# A nanobody against a YpeB-like protein

The target is a YpeB-like protein with protease inhibitory function from Pseudoroseicyclus aestuarii: MVIVMSKPAAPLLHRLAPAGLALGLLLAAAPASAACYADYKAKQDDPLRLHYGVAEISGACERGNAEAQLRQRLADAGWNLLNVLGLFDDSGLEERRDSAGEFYLRF

The starting binder is a nanobody (VHH): QVQLQESGGGLVQAGGSLRLSCAASGNFTSDDASGWYRQAPGKEREFVASIYSETNTSYADSVKGRFTISRDNAKNTVYLQMNSLKPEDTAVYYCAVLRMRSRGSPDAKEYWGQGTQVTVSS

Structure prediction before any mutation:
Amino acid sequence: MVIVMSKPAAPLLHRLAPAGLALGLLLAAAPASAACYADYKAKQDDPLRLHYGVAEISGACERGNAEAQLRQRLADAGWNLLNVLGLFDDSGLEERRDSAGEFYLRF
Amino acid sequence: QVQLQESGGGLVQAGGSLRLSCAASGNFTSDDASGWYRQAPGKEREFVASIYSETNTSYADSVKGRFTISRDNAKNTVYLQMNSLKPEDTAVYYCAVLRMRSRGSPDAKEYWGQGTQVTVSS
Repeated sequence: MVIVMSKPAAPLLHRLAPAGLALGLLLAAAPASAACYADYKAKQDDPLRLHYGVAEISGACERGNAEAQLRQRLADAGWNLLNVLGLFDDSGLEERRDSAGEFYLRF
Repeated sequence: QVQLQESGGGLVQAGGSLRLSCAASGNFTSDDASGWYRQAPGKEREFVASIYSETNTSYADSVKGRFTISRDNAKNTVYLQMNSLKPEDTAVYYCAVLRMRSRGSPDAKEYWGQGTQVTVSS
């Protein structure tokens, strides 16, 4: 009956859990790199269609990378990339949502 | 509001050339894509050529190497140079402009001309 009184060791488990969570939060804070997005224009010719869209960009947040990724991703959906307009982080998303409409983060 | 006026159509013998013009009311912008489409009797309207910029043009396979699309922004005019014409090029040719508004409006507007007849005799 006395050995079962190892319940005091349970408080140490609670203390270790908070320390583990704090360590996890520090690691989560290490990814300070902002997400990368681009807005763009694309077209189809038959029928004639034109759209403005917003897409997330993987890797380097640079025009060349964005153009290469979007050209392929849009082509897979039957669209021809016309140009990348700009690159931005999360703070640029809301102001572009209405203009992109159904092409907001679609491709 | 953009209004489009085609000109330059007519009757031409096979192997001949024509140049179509499409004058637009107002200036072309970076939000505009322009194109030529054609419709023969009893057929659906089909794509011929499109231009977004000097380096961004497209052509239907049936006209590649024979037709050239160009745009003169100072004159607000889109051209279609048609060379080596064939009887199967006979159609009504339509100019089209698709204008997108950037940010603050989702509306893209389609503008179509009334068409110009091209007839290629054998």

The site covers the target's strand residues Asp39, Lys41, Lys43, Arg49 to Tyr52 and several from Leu81 to Gly86, loop residues Asp45 to Leu48 and Phe103, and helical Arg96, Ser99 and Ala100. Numbering is sequential along each chain and follows no antibody scheme.

All structures and binding changes here are computed, and none has been confirmed by measurement. Each variant is compared with its parent, the best design up to that point.

## The CDR3 and CDR2 loops

What does P106N do in the binder's CDR3?

Computed binding goes up, and this variant becomes the parent. Pro106 only grazes target Asp98 and Ser99. Asn106 packs against target His51, Tyr52 and Phe103, hydrogen-bonds to the backbone of target Tyr52, Ser99 and Ala100, and pairs its own backbone with Ser99. Proline cannot donate hydrogen bonds, so asparagine probably suits these exposed backbone groups better.

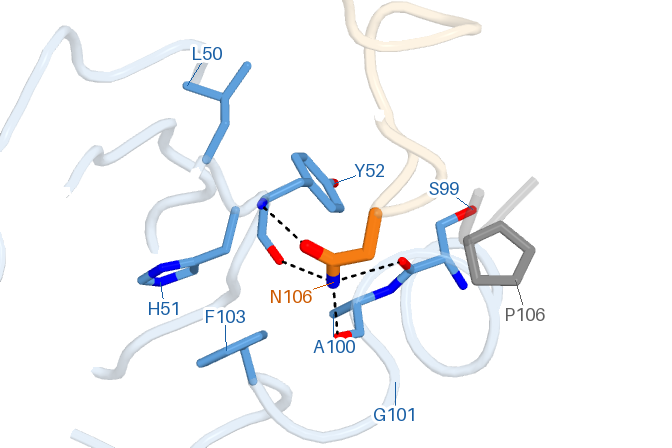
P106N near target His51, Tyr52, Ser99, Ala100 and Phe103, with the old side chain gray, the new one orange and target residues blue. The close-ups each come from a single predicted structure, whose polar contacts are dashed; some don't hold up in repeat predictions, and the text doesn't count them.

How does Y52S fare in CDR2?

It is predicted to weaken binding. The binder's Tyr52 packs on target Leu82 and Asn83 and hydrogen-bonds to Asn83, whereas serine keeps only the Leu82 contact. Binder Asn106 also loses its backbone pairing with target Ser99 and its packing on Phe103. Serine seems too short to replace the ring.

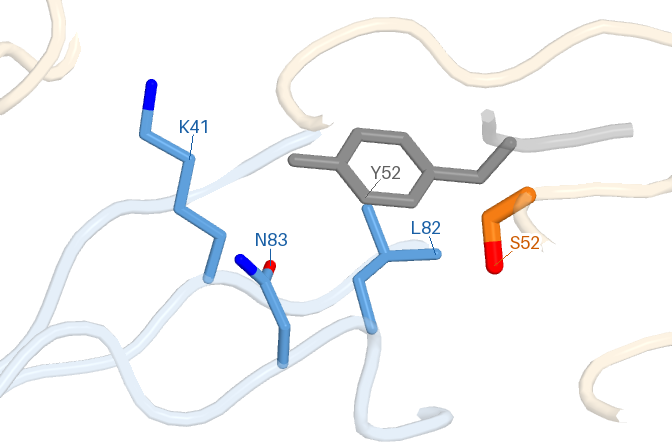
Y52S beside target Lys41, Leu82 and Asn83.

## Along the target's strands

What follows from M100W in CDR3?

The substitution is predicted to be neutral. Met100 lies against target Leu50, His51 and Tyr52. Tryptophan keeps Leu50 but exchanges the others for Lys41 and Leu82, while binder Arg103 leaves target Leu85 and binder Asn106 loses its backbone pairing. Gains and losses may cancel.

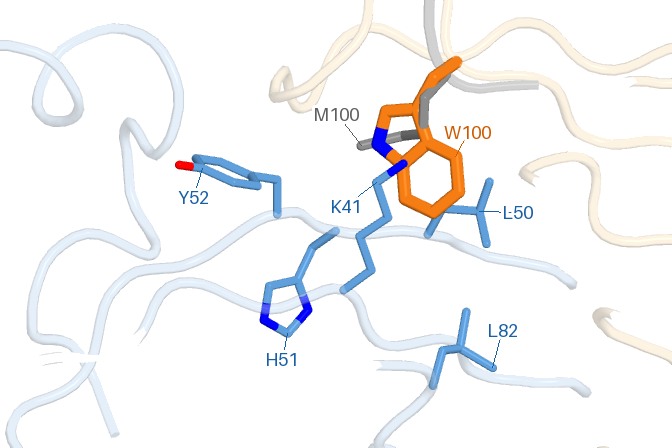
M100W among target Lys41, Leu50, His51, Tyr52 and Leu82.

Does S58V in CDR2 change the prediction?

Computed binding stays about level. Ser58 hydrogen-bonds to target Lys43, while valine, lacking a hydroxyl, only brushes Lys43, Asp45 and Asn80. That hydrogen bond appears dispensable in this parent.

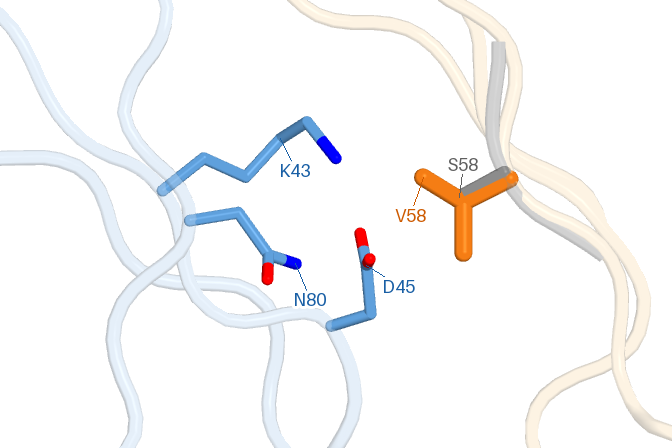
S58V near target Lys43, Asp45 and Asn80.

What happens with M100L in CDR3?

The modelled interface is about as good as before. Leucine retains methionine's packing on target Leu50 and trades His51 and Tyr52 for Lys41. As with tryptophan, a hydrophobic side chain still covers Leu50, which may be the main requirement.

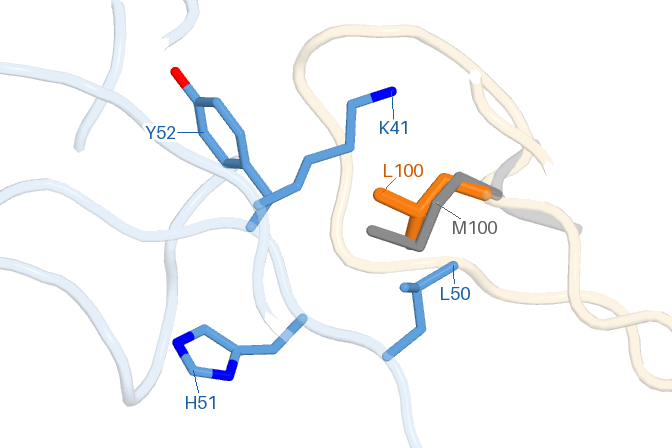
M100L with target Lys41, Leu50, His51 and Tyr52.

What is the effect of R103M in CDR3?

It is predicted to be neutral. In this parent, Arg103 packs on target Leu85, whereas methionine finds no lasting partner, and binder Asn106 loses its backbone pairing with target Ser99. Neither these contacts nor the positive charge seems to contribute much at this stage.

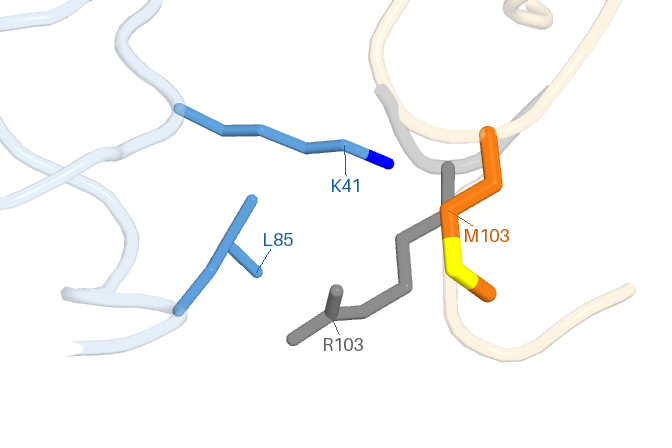
R103M near target Lys41 and Leu85.

How does the complex respond to A96T at the base of CDR3?

Its predicted stability hardly moves. Alanine and threonine both sit at the fringe of target Leu48, so the added hydroxyl and methyl gain no real contact. Elsewhere, small packing gains and losses appear to balance.

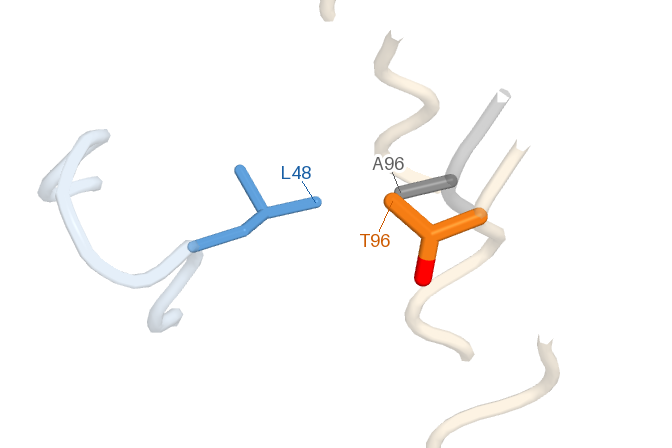
A96T beside target Leu48.

What comes of L98I in CDR3?

Computed binding is essentially unchanged. Both isomers pack on target Leu48, Arg49 and Leu50, suggesting that this largely hydrophobic patch accepts either branching pattern.

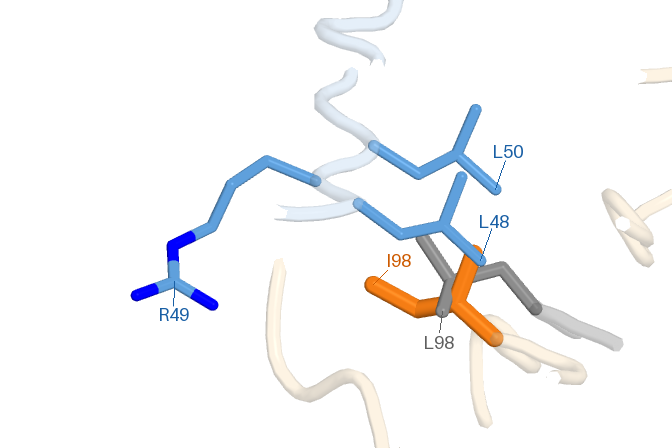
L98I against target Leu48, Arg49 and Leu50.

How does M100F in CDR3 compare with the parent?

The two are predicted to bind about equally. Phenylalanine keeps methionine's contacts with target Leu50 and His51 and swaps target Tyr52 for Lys41. Aromatic and aliphatic side chains apparently serve alike in this parent.

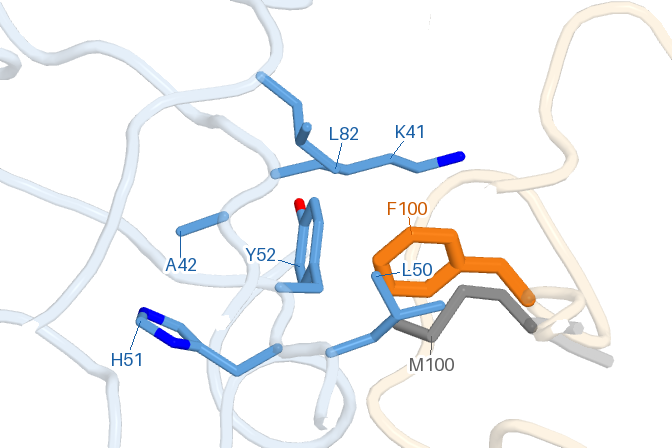
M100F among target Lys41, Leu50, His51, Tyr52 and Leu82.

What does Y52R do in CDR2?

It is predicted to destabilize the complex severely. Tyrosine's packing on target Leu82 and Asn83 and its hydrogen bond to Asn83 are given up, and no reliable binding pose emerges, so arginine's contacts cannot be described. Together with the serine variant, this suggests that the position favors an uncharged ring.

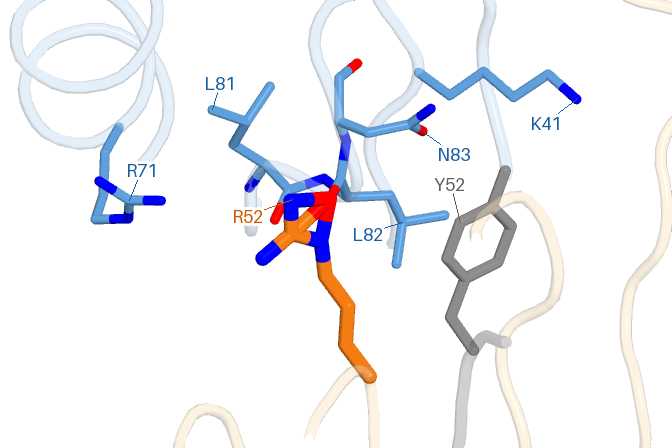
Y52R with target Lys41, Arg71, Leu81, Leu82 and Asn83.

## The central face and its flanking loops

What is the result of S105P in CDR3?

The modelled interface improves, and the substitution joins P106N in the parent. Serine lightly touches target Tyr52 and Ser99, and proline only Ser99. Binder Arg103 gains packing on target Tyr52 but nears the like-charged Arg96, while binder Gly104 and Asn106 lose backbone hydrogen bonds to target Ser99. These contacts do not readily explain the gain; proline may stiffen the loop in a useful shape.

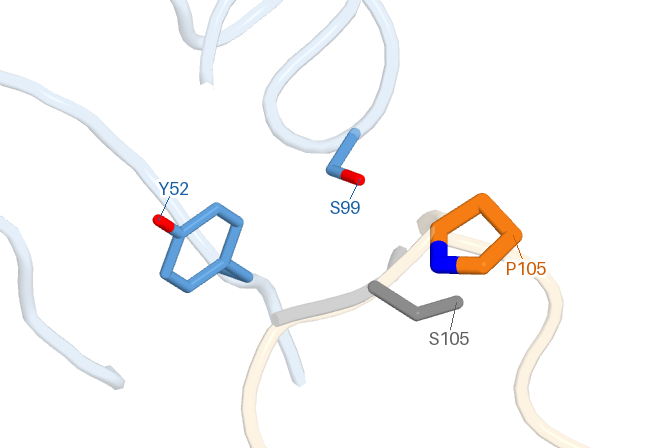
S105P near target Tyr52 and Ser99.

How does A33L fare in CDR1?

It is predicted to strengthen binding and is carried forward. Ala33 packs on target Leu50, whereas the longer leucine reaches Lys43 and Leu48. It probably buries more nonpolar surface, since the stem of a lysine is also a good partner for a hydrophobic side chain.

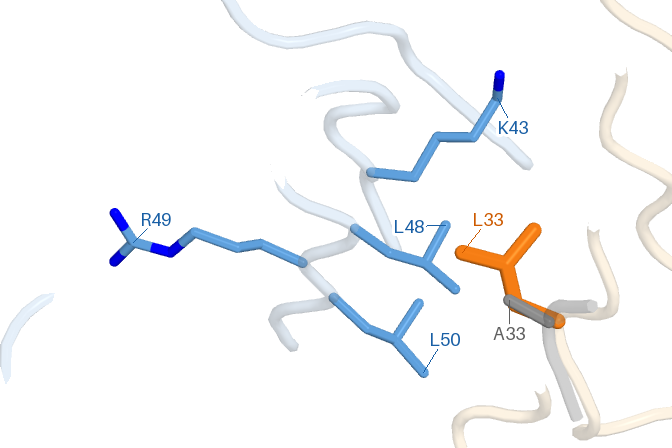
A33L among target Lys43, Leu48, Arg49 and Leu50.

What does M100W do in a parent that now carries P106N+S105P+A33L?

This time computed binding goes down. Tryptophan keeps methionine's contacts with target Leu50, His51 and Tyr52 and adds Lys41. However, binder Arg103 loses both its packing on target Leu85 and its hydrogen bond to that residue's backbone. The bulky ring may disturb a loop arrangement that matters more in this parent. A substitution tolerated in one background need not be tolerated in another.

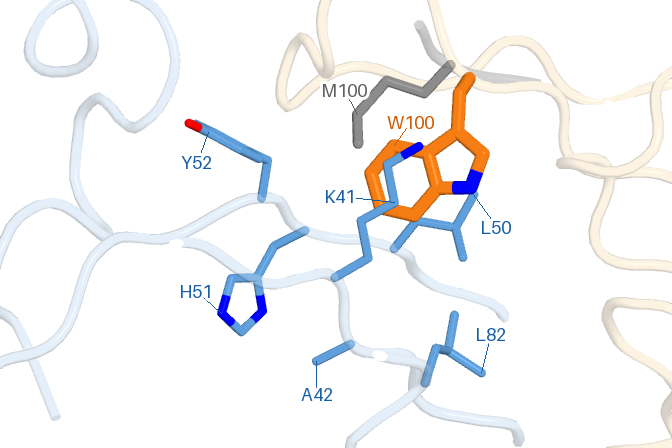
M100W with target Lys41, Leu50, His51, Tyr52 and Leu82.

What happens with S50I in CDR2?

The modelled interface deteriorates sharply. Binder Ser50 hydrogen-bonds to target Lys43 and Asp45. With isoleucine the nanobody adopts a different pose, in which the new side chain merely skims target Leu48 and Leu50. A bulky nonpolar group probably neither fits beside the charged pair nor satisfies it.

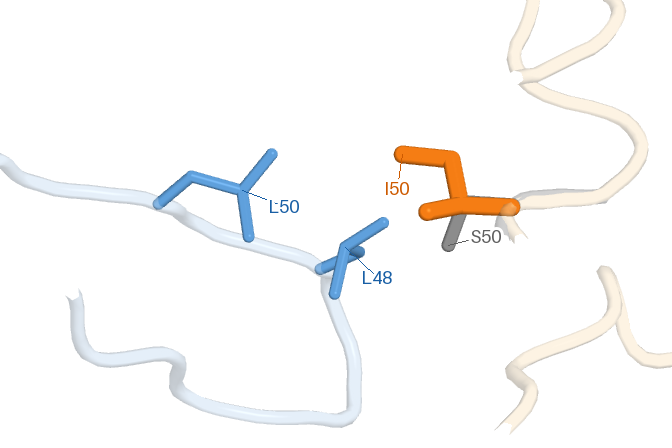
S50I near target Leu48 and Leu50, with the parent superposed on the variant's pose.

## The rim of the interface

Does S30N in CDR1 make a difference?

It is predicted to be neutral. Neither serine nor asparagine holds a contact with the target, so this polar exchange likely affects only surface facing the solvent.

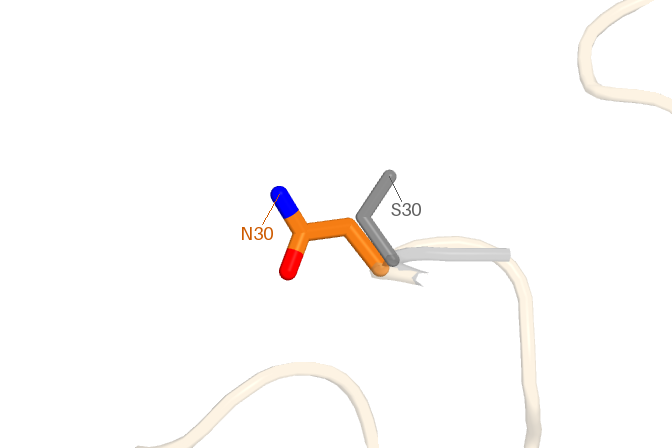
S30N, with no target residue close enough to draw.

What follows from A108I in CDR3?

Computed binding remains much the same. Alanine has no stable partner, while isoleucine reaches target Leu50, and binder Met100 picks up target Lys41. Binder Leu98 and Met100 already pack on Leu50, so further coverage may add little.

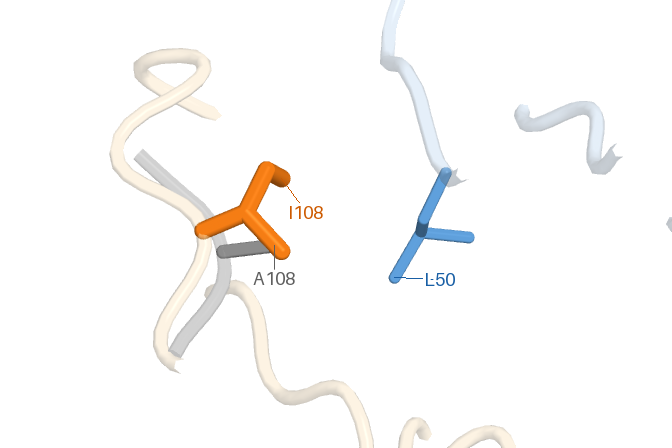
A108I beside target Leu50.

How does T55D fare in CDR2?

The modelled interface neither improves nor deteriorates appreciably. Threonine makes no persistent contact with the target, and neither does aspartate, so the added negative charge finds no salt bridge.

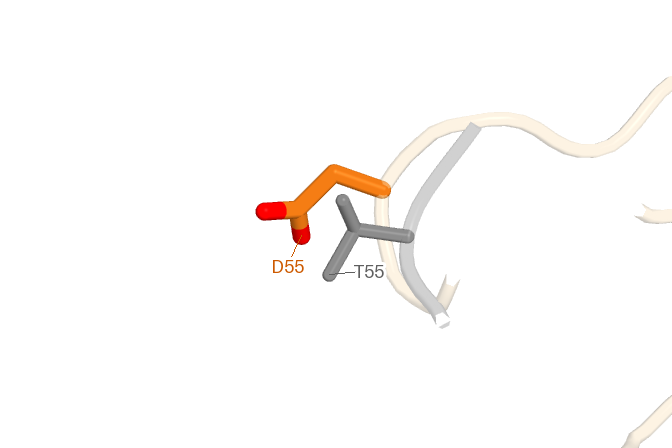
T55D, with no target residue within drawing range.

What is the effect of S102P in CDR3?

It is predicted to be neutral. Serine and proline alike only graze target Lys41, Tyr52 and Leu85, although the binder's Tyr52 gains packing on target Asn83. Any benefit from stiffening this loop evidently depends on where the proline sits.

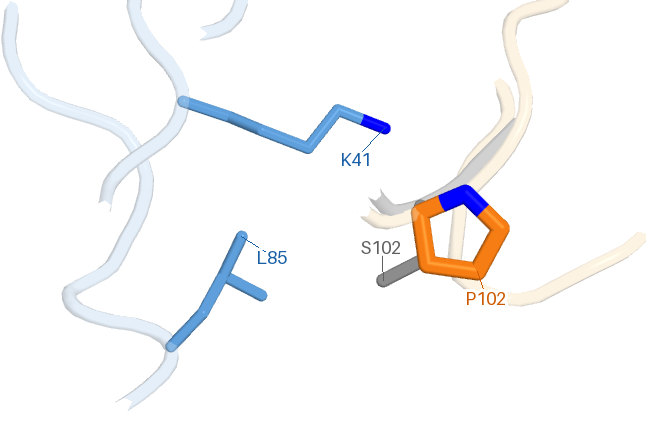
S102P near target Lys41 and Leu85.

## The complex as a whole

The best design carries P106N+S105P+A33L. Its computed binding is far better than that of the starting nanobody, and its interface is modelled with confidence.

Its sequence is: QVQLQESGGGLVQAGGSLRLSCAASGNFTSDDLSGWYRQAPGKEREFVASIYSETNTSYADSVKGRFTISRDNAKNTVYLQMNSLKPEDTAVYYCAVLRMRSRGPNDAKEYWGQGTQVTVSS

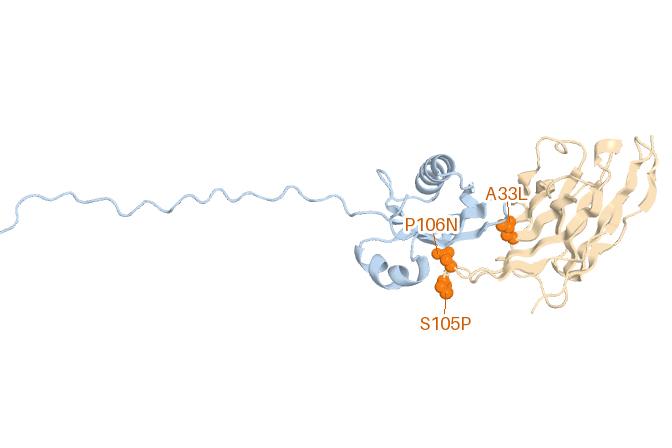
The whole final complex, with the target pale blue, the binder pale orange and the side chains that differ from the start as orange spheres.

## What this target wants from a binder

The predictions favor hydrophobic cover over the target's stretch from Leu48 to Tyr52. This comes from leucine at binder position 33, leucine or isoleucine at 98, and methionine at 100. Leucine and phenylalanine also serve at 100 in an earlier parent. In CDR3, they favor proline at 105 followed by asparagine at 106, which hydrogen-bonds to the backbone of target Tyr52, Ser99 and Ala100.

In CDR2, they favor a small hydrogen-bonding serine at 50, facing target Lys43 and Asp45, and tyrosine at 52, against target Leu82.

Other binder contacts in the final model are less well tested. Asp31 forms a salt bridge with target Lys41, framework Tyr37 and Phe47 hold the target's Asp45 loop, and Asn56 hydrogen-bonds to the backbone of target Leu82. Arg103 pairs with target Asp39 and engages Leu85, though it is replaceable in an earlier parent.

The predictions disfavor isoleucine at binder position 50, serine and especially arginine at 52, and tryptophan at 100 once Pro105 and Leu33 are present. The substitutions tried at 30, 55, 58, 96, 102 and 108 offer no clear computed gain.